Design review of a minibinder against a DUF2158 domain-containing protein

Target, a DUF2158 domain-containing protein from Burkholderiales: MSKNAYIHSKVVYREGDGPNIIIPKGPCEIEETAQDVTISWADGDTHGATAIPISDFKRYVASKAIEILEPKPA

Starting binder, 72 residues: SLLFTIPFTFEGEPYRVRAYVDGDRIVAFIVDANGRVVADDVIPDSDALEYTLRFRLRGKNVTFSFEYERRN

Folding the sequences together gives this model.
Amino acid sequence: MSKNAYIHSKVVYREGDGPNIIIPKGPCEIEETAQDVTISWADGDTHGATAIPISDFKRYVASKAIEILEPKPA
Amino acid sequence: SLLFTIPFTFEGEPYRVRAYVDGDRIVAFIVDANGRVVADDVIPDSDALEYTLRFRLRGKNVTFSFEYERRN
């Protein structure tokens, strides 16, 4: 089940042993799985997605870097 | 040396951005699904911790930002 969210401040992820990659501020979608949280976003005509540990996601929500938005009205 | 490779989708098609450190520069390419280089950018190494790559891909701006701490 995916939810709408908004990134207000710096949220990062890594690919392998690489540097922190910055997810653009703005709208995104999140989907919680058993092991992690998938974040997907659009930036102009590009789309990106990554998975982060649930603990990292909870920290971002607690710090207000990620805001979970209410469901869309019909 | 290779800094990162990350996948993304542009207009419904898969791409990757690959970035390398080359001396005092960061050199990067966008590669399509067939492995062809379709865009590139070169940014100077600076004292900043945060860098932004800017590409022109099919007439649109495509950007990626990352954190990088230069090694001696």

The starting binder met the target mainly through its first and sixth strands. On one side of the site, binder Ser65 and Glu67 made backbone hydrogen bonds with target Ile22 and Asn20, while binder Glu50 and Glu67 formed salt bridges with target Lys10. Nearby, binder Leu3, Phe4, Ile6 and Phe66 covered a nonpolar patch at target Pro19 and Ile21. On the other side, binder Thr9 and Glu11 paired with the backbone of target His47 and Asp45, and binder Phe8, Phe10 and Val62 lay against target Thr46.

All structures and binding outcomes described here were computed rather than measured. Each variant was made from, and compared with, the best design so far, called the parent.

The L3G, E50M, S65D and E67R variant was predicted to be strongly detrimental. It could not be placed reliably on the target. The edits removed the leucine touching target Pro19 and the acids paired with target Lys10, and arginine may have repelled that lysine.

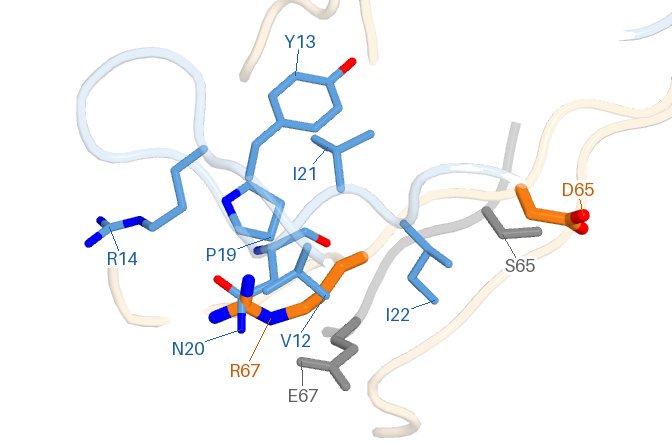
E67R and S65D laid onto the parent's pose near target Asn20, Ile21 and Ile22, with old side chains gray, new ones orange and target residues blue. The close-ups each come from a single predicted structure, whose polar contacts are dashed; the text goes by what most predictions agree on, which may be fewer bonds.

With E50L, K60M and E67Q, the binder was expected to hold the target far more loosely. No dependable binding mode emerged. Neutral side chains had replaced the salt-bridge partners of target Lys10 and Asp45, suggesting that charge pairing mattered on at least one side of the site.

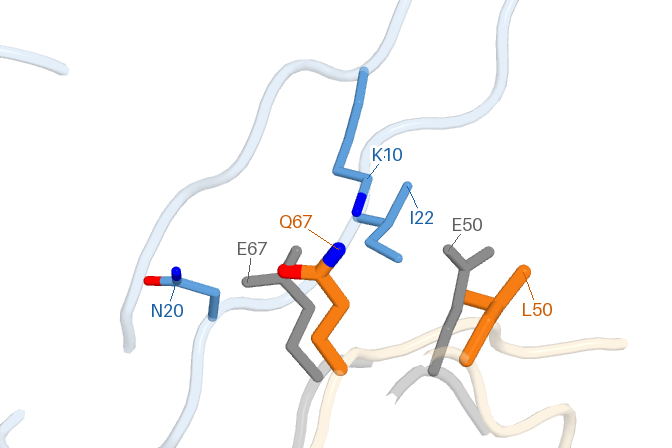
E67Q and E50L overlaid on the parent's pose, with target Lys10, Asn20 and Ile22.

Swapping in F8H, E50D, S65M and E67Y left a much weaker predicted binder, with no settled position on the target. Aspartate kept the charge at binder position 50 but shortened its reach toward target Lys10, and tyrosine removed the charge at 67. Histidine also offered target Thr46 a smaller, more polar ring.

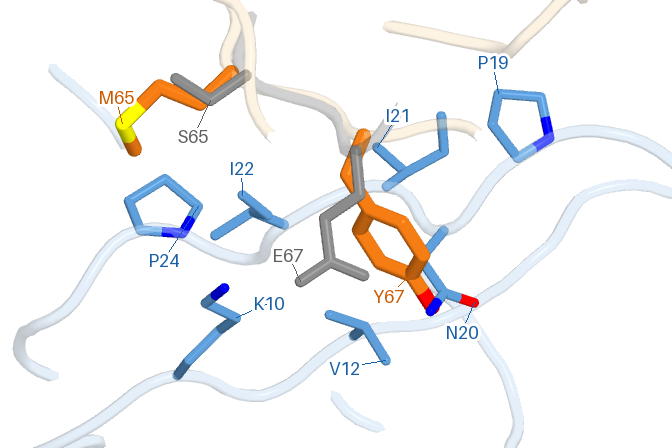
E67Y and S65M overlaid on the parent's pose, near target Lys10, Asn20 and Ile22.

The computed verdict on F4L, F10L, E50M and S65R was a large loss. The complex was uncertain even though binder Glu67 remained. Possible causes included the loss of aromatic rings against target Pro19, Ile21 and Thr46, and a more positive surface facing target Lys10.

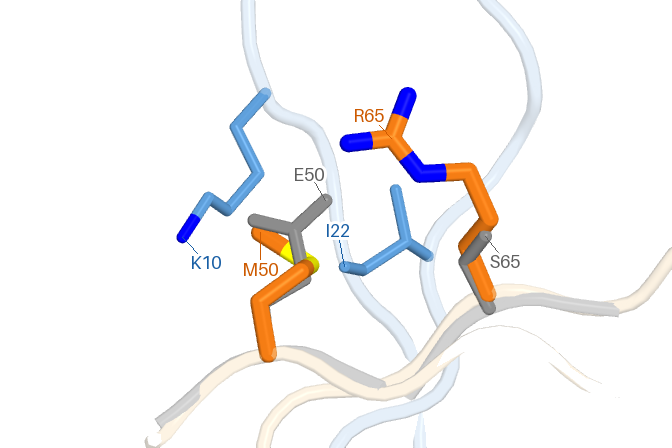
S65R and E50M overlaid on the parent's pose, with target Lys10 and Ile22.

Once E11K and D40E were introduced, the binder was predicted to bind more tightly. Binder Glu11 had held a negative charge close to target Asp45. Lys11 kept the backbone hydrogen bond and rested against that aspartate, while binder position 40 had no lasting target contact before or after. Relief of charge repulsion was a plausible explanation, although the edits were not tested separately. Both were carried into the new parent.

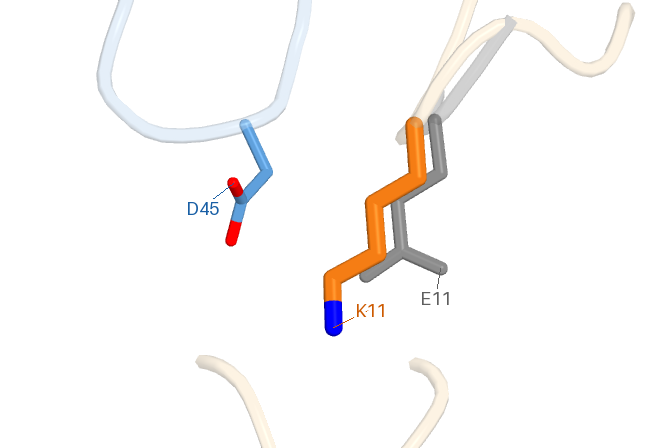
E11K beside target Asp45.

Introducing I6R, S65Y, F66E and E67I made the modelled binding far weaker, and no reliable complex was found. Binder Ile6 and Phe66 had covered target Ile21, a hydrocarbon side chain that would probably make a poor neighbour for charged replacements. Isoleucine at 67 also could not pair with target Lys10.

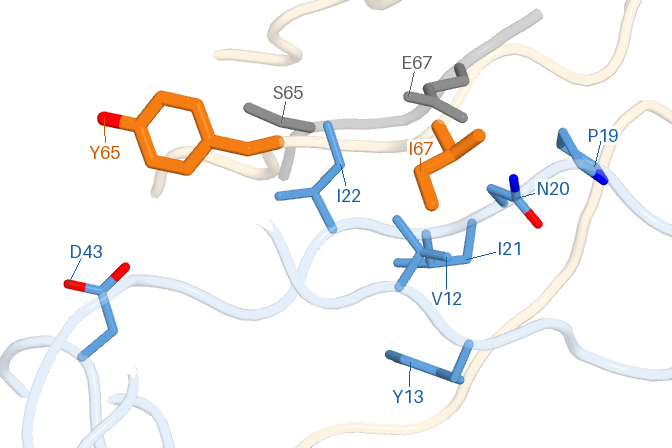
E67I and S65Y overlaid on the parent's pose, near target Asn20, Ile21 and Ile22.

The V17L and S46D variant was predicted to be inconsequential and was not kept. Neither position touched the target consistently in either design. Packing around target Thr46 shifted from binder Phe10 and Val62 to Phe64, apparently at little net cost.

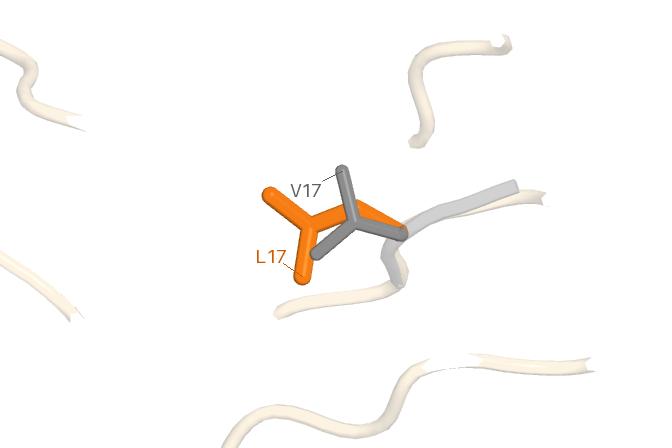
V17L, with no target residue close enough to be drawn.

With L2P, F10H, A28G and L49Y in place, the binder was expected to bind more tightly. Only position 10 was in steady contact with the target. Binder Phe10 had lain against target Asp45 and Thr46, whereas His10 stayed against the aspartate and hydrogen-bonded to the threonine, which lost its contact with binder Val62. A ring able to hydrogen-bond may suit this polar spot, though the other edits could have contributed through the fold. This variant became the parent.

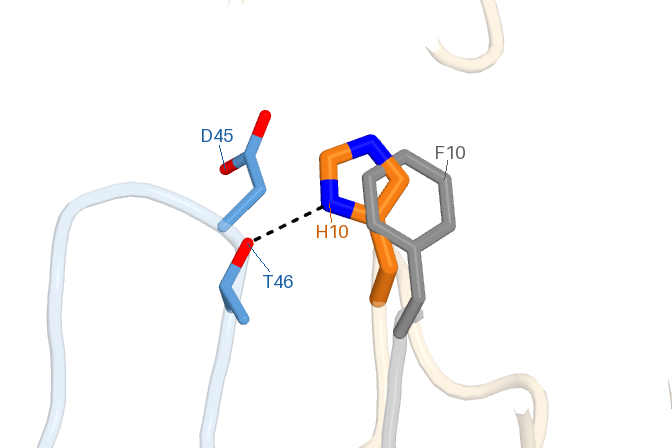
F10H beside target Asp45 and Thr46.

Swapping in I6V, F66K and E67D left a far weaker binder by prediction, and its placement was unresolved. Valine trimmed the cover over target Ile21, and lysine replaced the neighbouring ring with a charge. Binder Asp67 remained acidic but may have been too short to reach target Lys10.

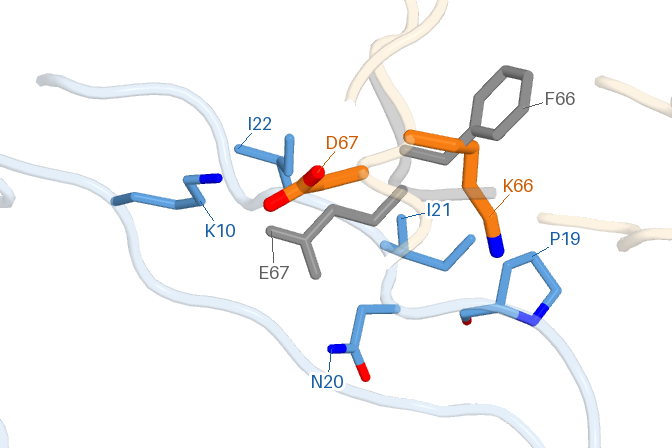
E67D and F66K overlaid on the parent's pose, near target Lys10, Asn20 and Ile21.

The L3F, S65T and E67Y variant was computed to be highly detrimental. Binder Phe3 still touched target Pro19, and positions 65 and 67 kept their backbone hydrogen bonds. Tyr67 traded the salt bridge with target Lys10 for a hydrogen bond and lay across target Val12, Asn20 and Ile22, while binder Ile6 gained contact with target Tyr13 and Glu15. The added packing may have been poor compensation for the charge pair, but the contacts did not clearly explain so large a loss.

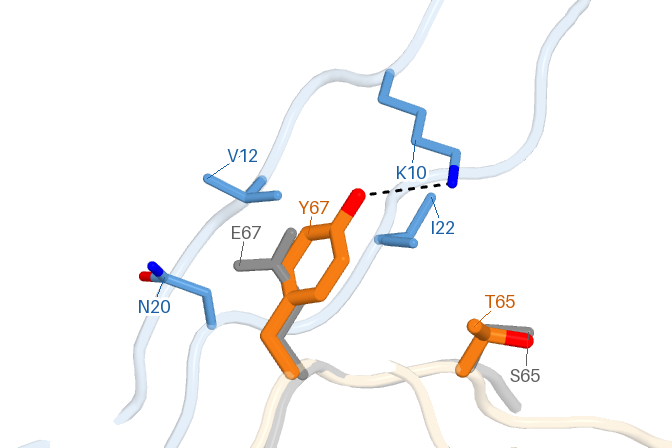
E67Y and S65T with target Lys10, Val12, Asn20 and Ile22.

After L3V, F4Y and F8L, the binder was predicted to bind much more loosely. Binder Val3 lost the contact with target Pro19, and Tyr4 lay against target Gly18 and Pro19, no longer reaching Ile21. Binder Leu8 still met target Thr46, but His10 now touched that threonine without a hydrogen bond. New contacts from binder Val62 to target Thr46 and binder Phe64 to target Ile21 did not make up the difference, suggesting that the first strand needed a particular fit.

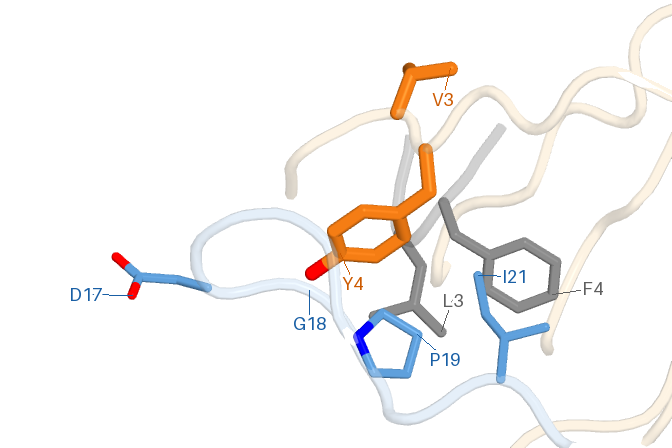
F4Y and L3V with target Asp17, Gly18, Pro19 and Ile21.

Substituting I6V, F8W and E67N gave a much weaker predicted binder that lacked a well-defined docking position. Asparagine removed a charge facing target Lys10, valine offered less surface to target Ile21, and tryptophan may have crowded target Thr46.

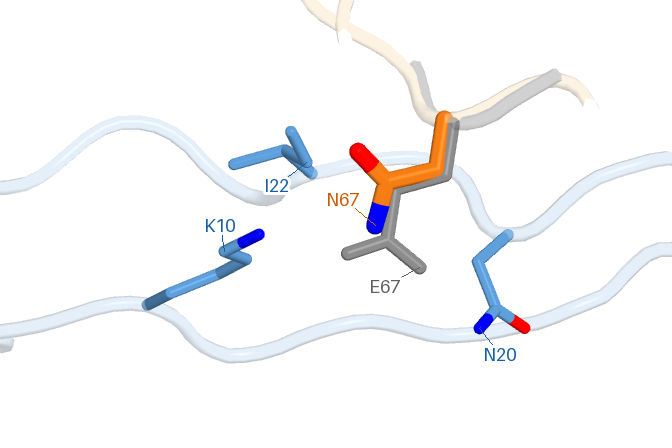
E67N overlaid on the parent's pose, with target Lys10, Asn20 and Ile22.

The R54T and R71Q variant made no appreciable difference to predicted binding. Neither position engaged the target steadily before or after. Binder Lys11 gained a salt bridge with target Asp45, but with no overall benefit the parent was retained.

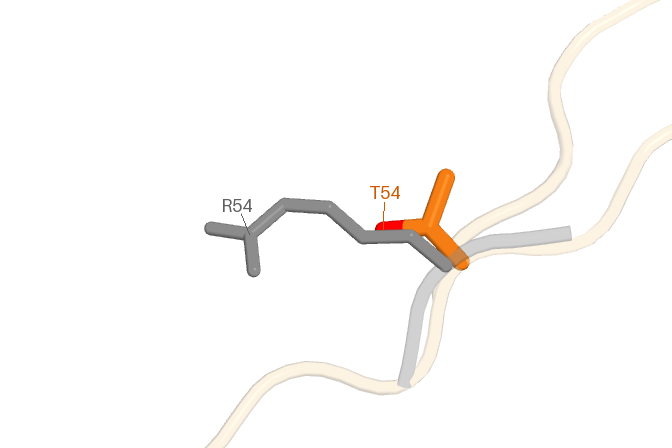
R54T, with no target residue near enough to show.

Once H10M, K11I and F66Y were made, the binder was expected to hold the target far more loosely. Its bound arrangement was uncertain. Methionine and isoleucine stripped the polar side chains facing target Thr46 and Asp45, while tyrosine added a hydroxyl to the ring that had covered target Ile21. Either mismatch could have contributed.

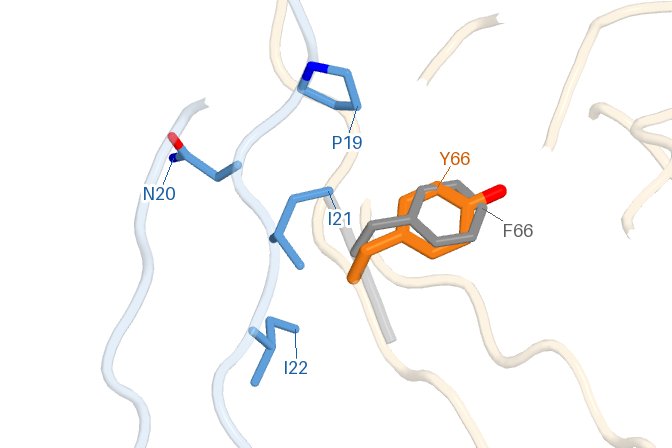
F66Y overlaid on the parent's pose, with target Pro19, Asn20, Ile21 and Ile22.

Swapping in K11P, K60H and E67I left a weaker binder in the model. Binder Pro11, which has no amide hydrogen, still touched target Asp45 but lost the backbone hydrogen bond. Position 60 only grazed that aspartate in both designs. Binder Ile67 kept its backbone bond to target Asn20 and met Ile22, but gave up the salt bridge with Lys10. The lost polar interactions probably outweighed new packing by binder Phe66 and Tyr68 against target Pro19.

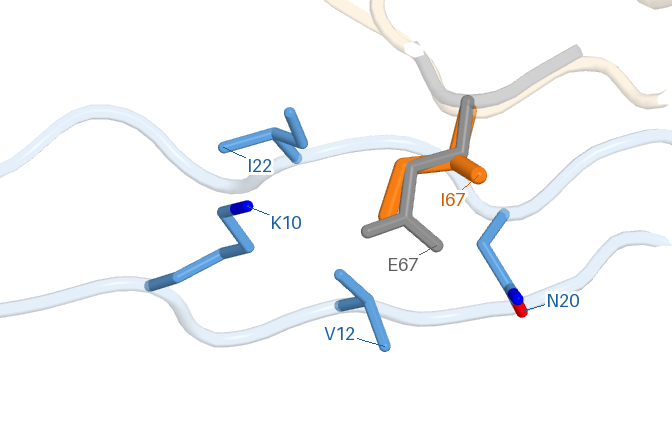
E67I with target Lys10, Val12, Asn20 and Ile22.

The prediction for T5S and F66I was detrimental. Binder position 5 only brushed target Glu15 with either side chain. Ile66 kept the contact with target Ile21 and added Pro19, while binder Ile6 and Glu67 picked up target Glu15 and Ile22, respectively. These contacts did not explain the decline, although a flat ring may fit position 66 better than a branched chain.

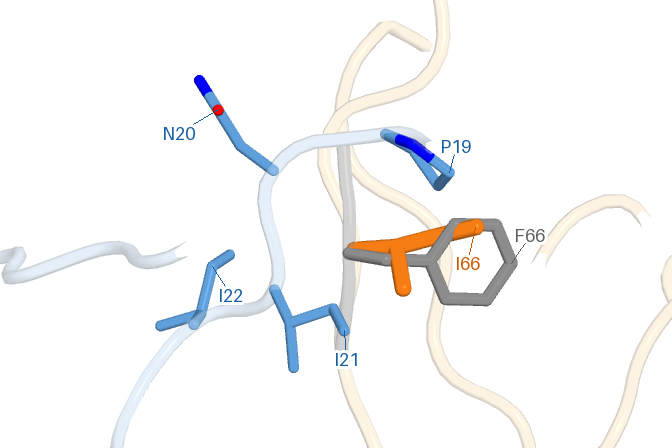
F66I with target Pro19, Asn20, Ile21 and Ile22.

With P7R, V17L and R54T, the binder was predicted to bind more tightly. Binder Pro7 had made no steady target contact, and Arg7 only skimmed target Gly48. Positions 17 and 54 remained outside the interface. V17L and R54T had each appeared in a neutral variant, but P7R was never tested alone, and the contacts left the gain unexplained. All three edits were carried forward.

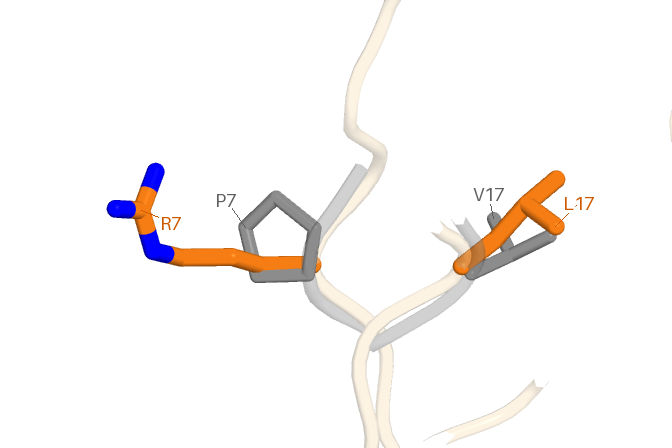
P7R and V17L, with no target residue close enough to be drawn.

Introducing V31F, D45N and S46D left a binder predicted to be about as good as the parent, which was kept. None of these positions, including the binder's own Asp45, had a persistent target contact before or after editing.

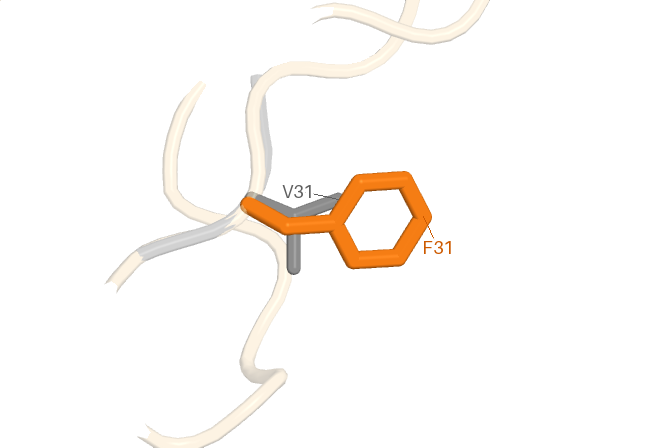
V31F, with no target residue near enough to show.

The best design overall combined E11K and D40E, then L2P, F10H, A28G and L49Y, then P7R, V17L and R54T. Its interface was modelled with confidence, and it was predicted to bind far better than the starting binder.

Best design: SPLFTIRFTHKGEPYRLRAYVDGDRIVGFIVDANGRVVAEDVIPDSDAYEYTLTFRLRGKNVTFSFEYERRN

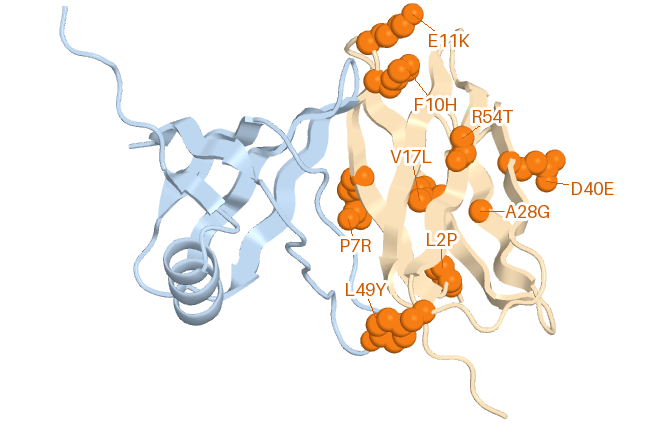
The whole final complex, with the target pale blue, the binder pale orange and side chains that differ from the start as orange spheres.

The predictions favored keeping the backbone pairing on both sides of the site: binder positions 9 and 11 with target His47 and Asp45, and binder positions 65 and 67 with target Ile22 and Asn20. Facing target Lys10, they favored glutamate at binder positions 50 and 67, with a small serine at 65. Every variant that altered any of these three fared worse, including those that substituted aspartate. Over target Pro19 and Ile21, they favored the nonpolar set of binder Leu3, Phe4, Ile6 and Phe66, with binder Phe8 against target Thr46. Beside target Asp45 and Thr46, the preferred designs were more polar, with a hydrogen-bonding histidine at binder position 10 and lysine in place of an acid at 11.

The changes to avoid, by these predictions, were removing the acids near target Lys10, placing charges or tyrosine hydroxyls over target Ile21, resizing the nonpolar interface side chains, and putting proline at binder position 11. Variants confined to positions outside the interface were tolerated but brought no predicted gain. Because every variant carried several edits, each preference at a single position remained an inference.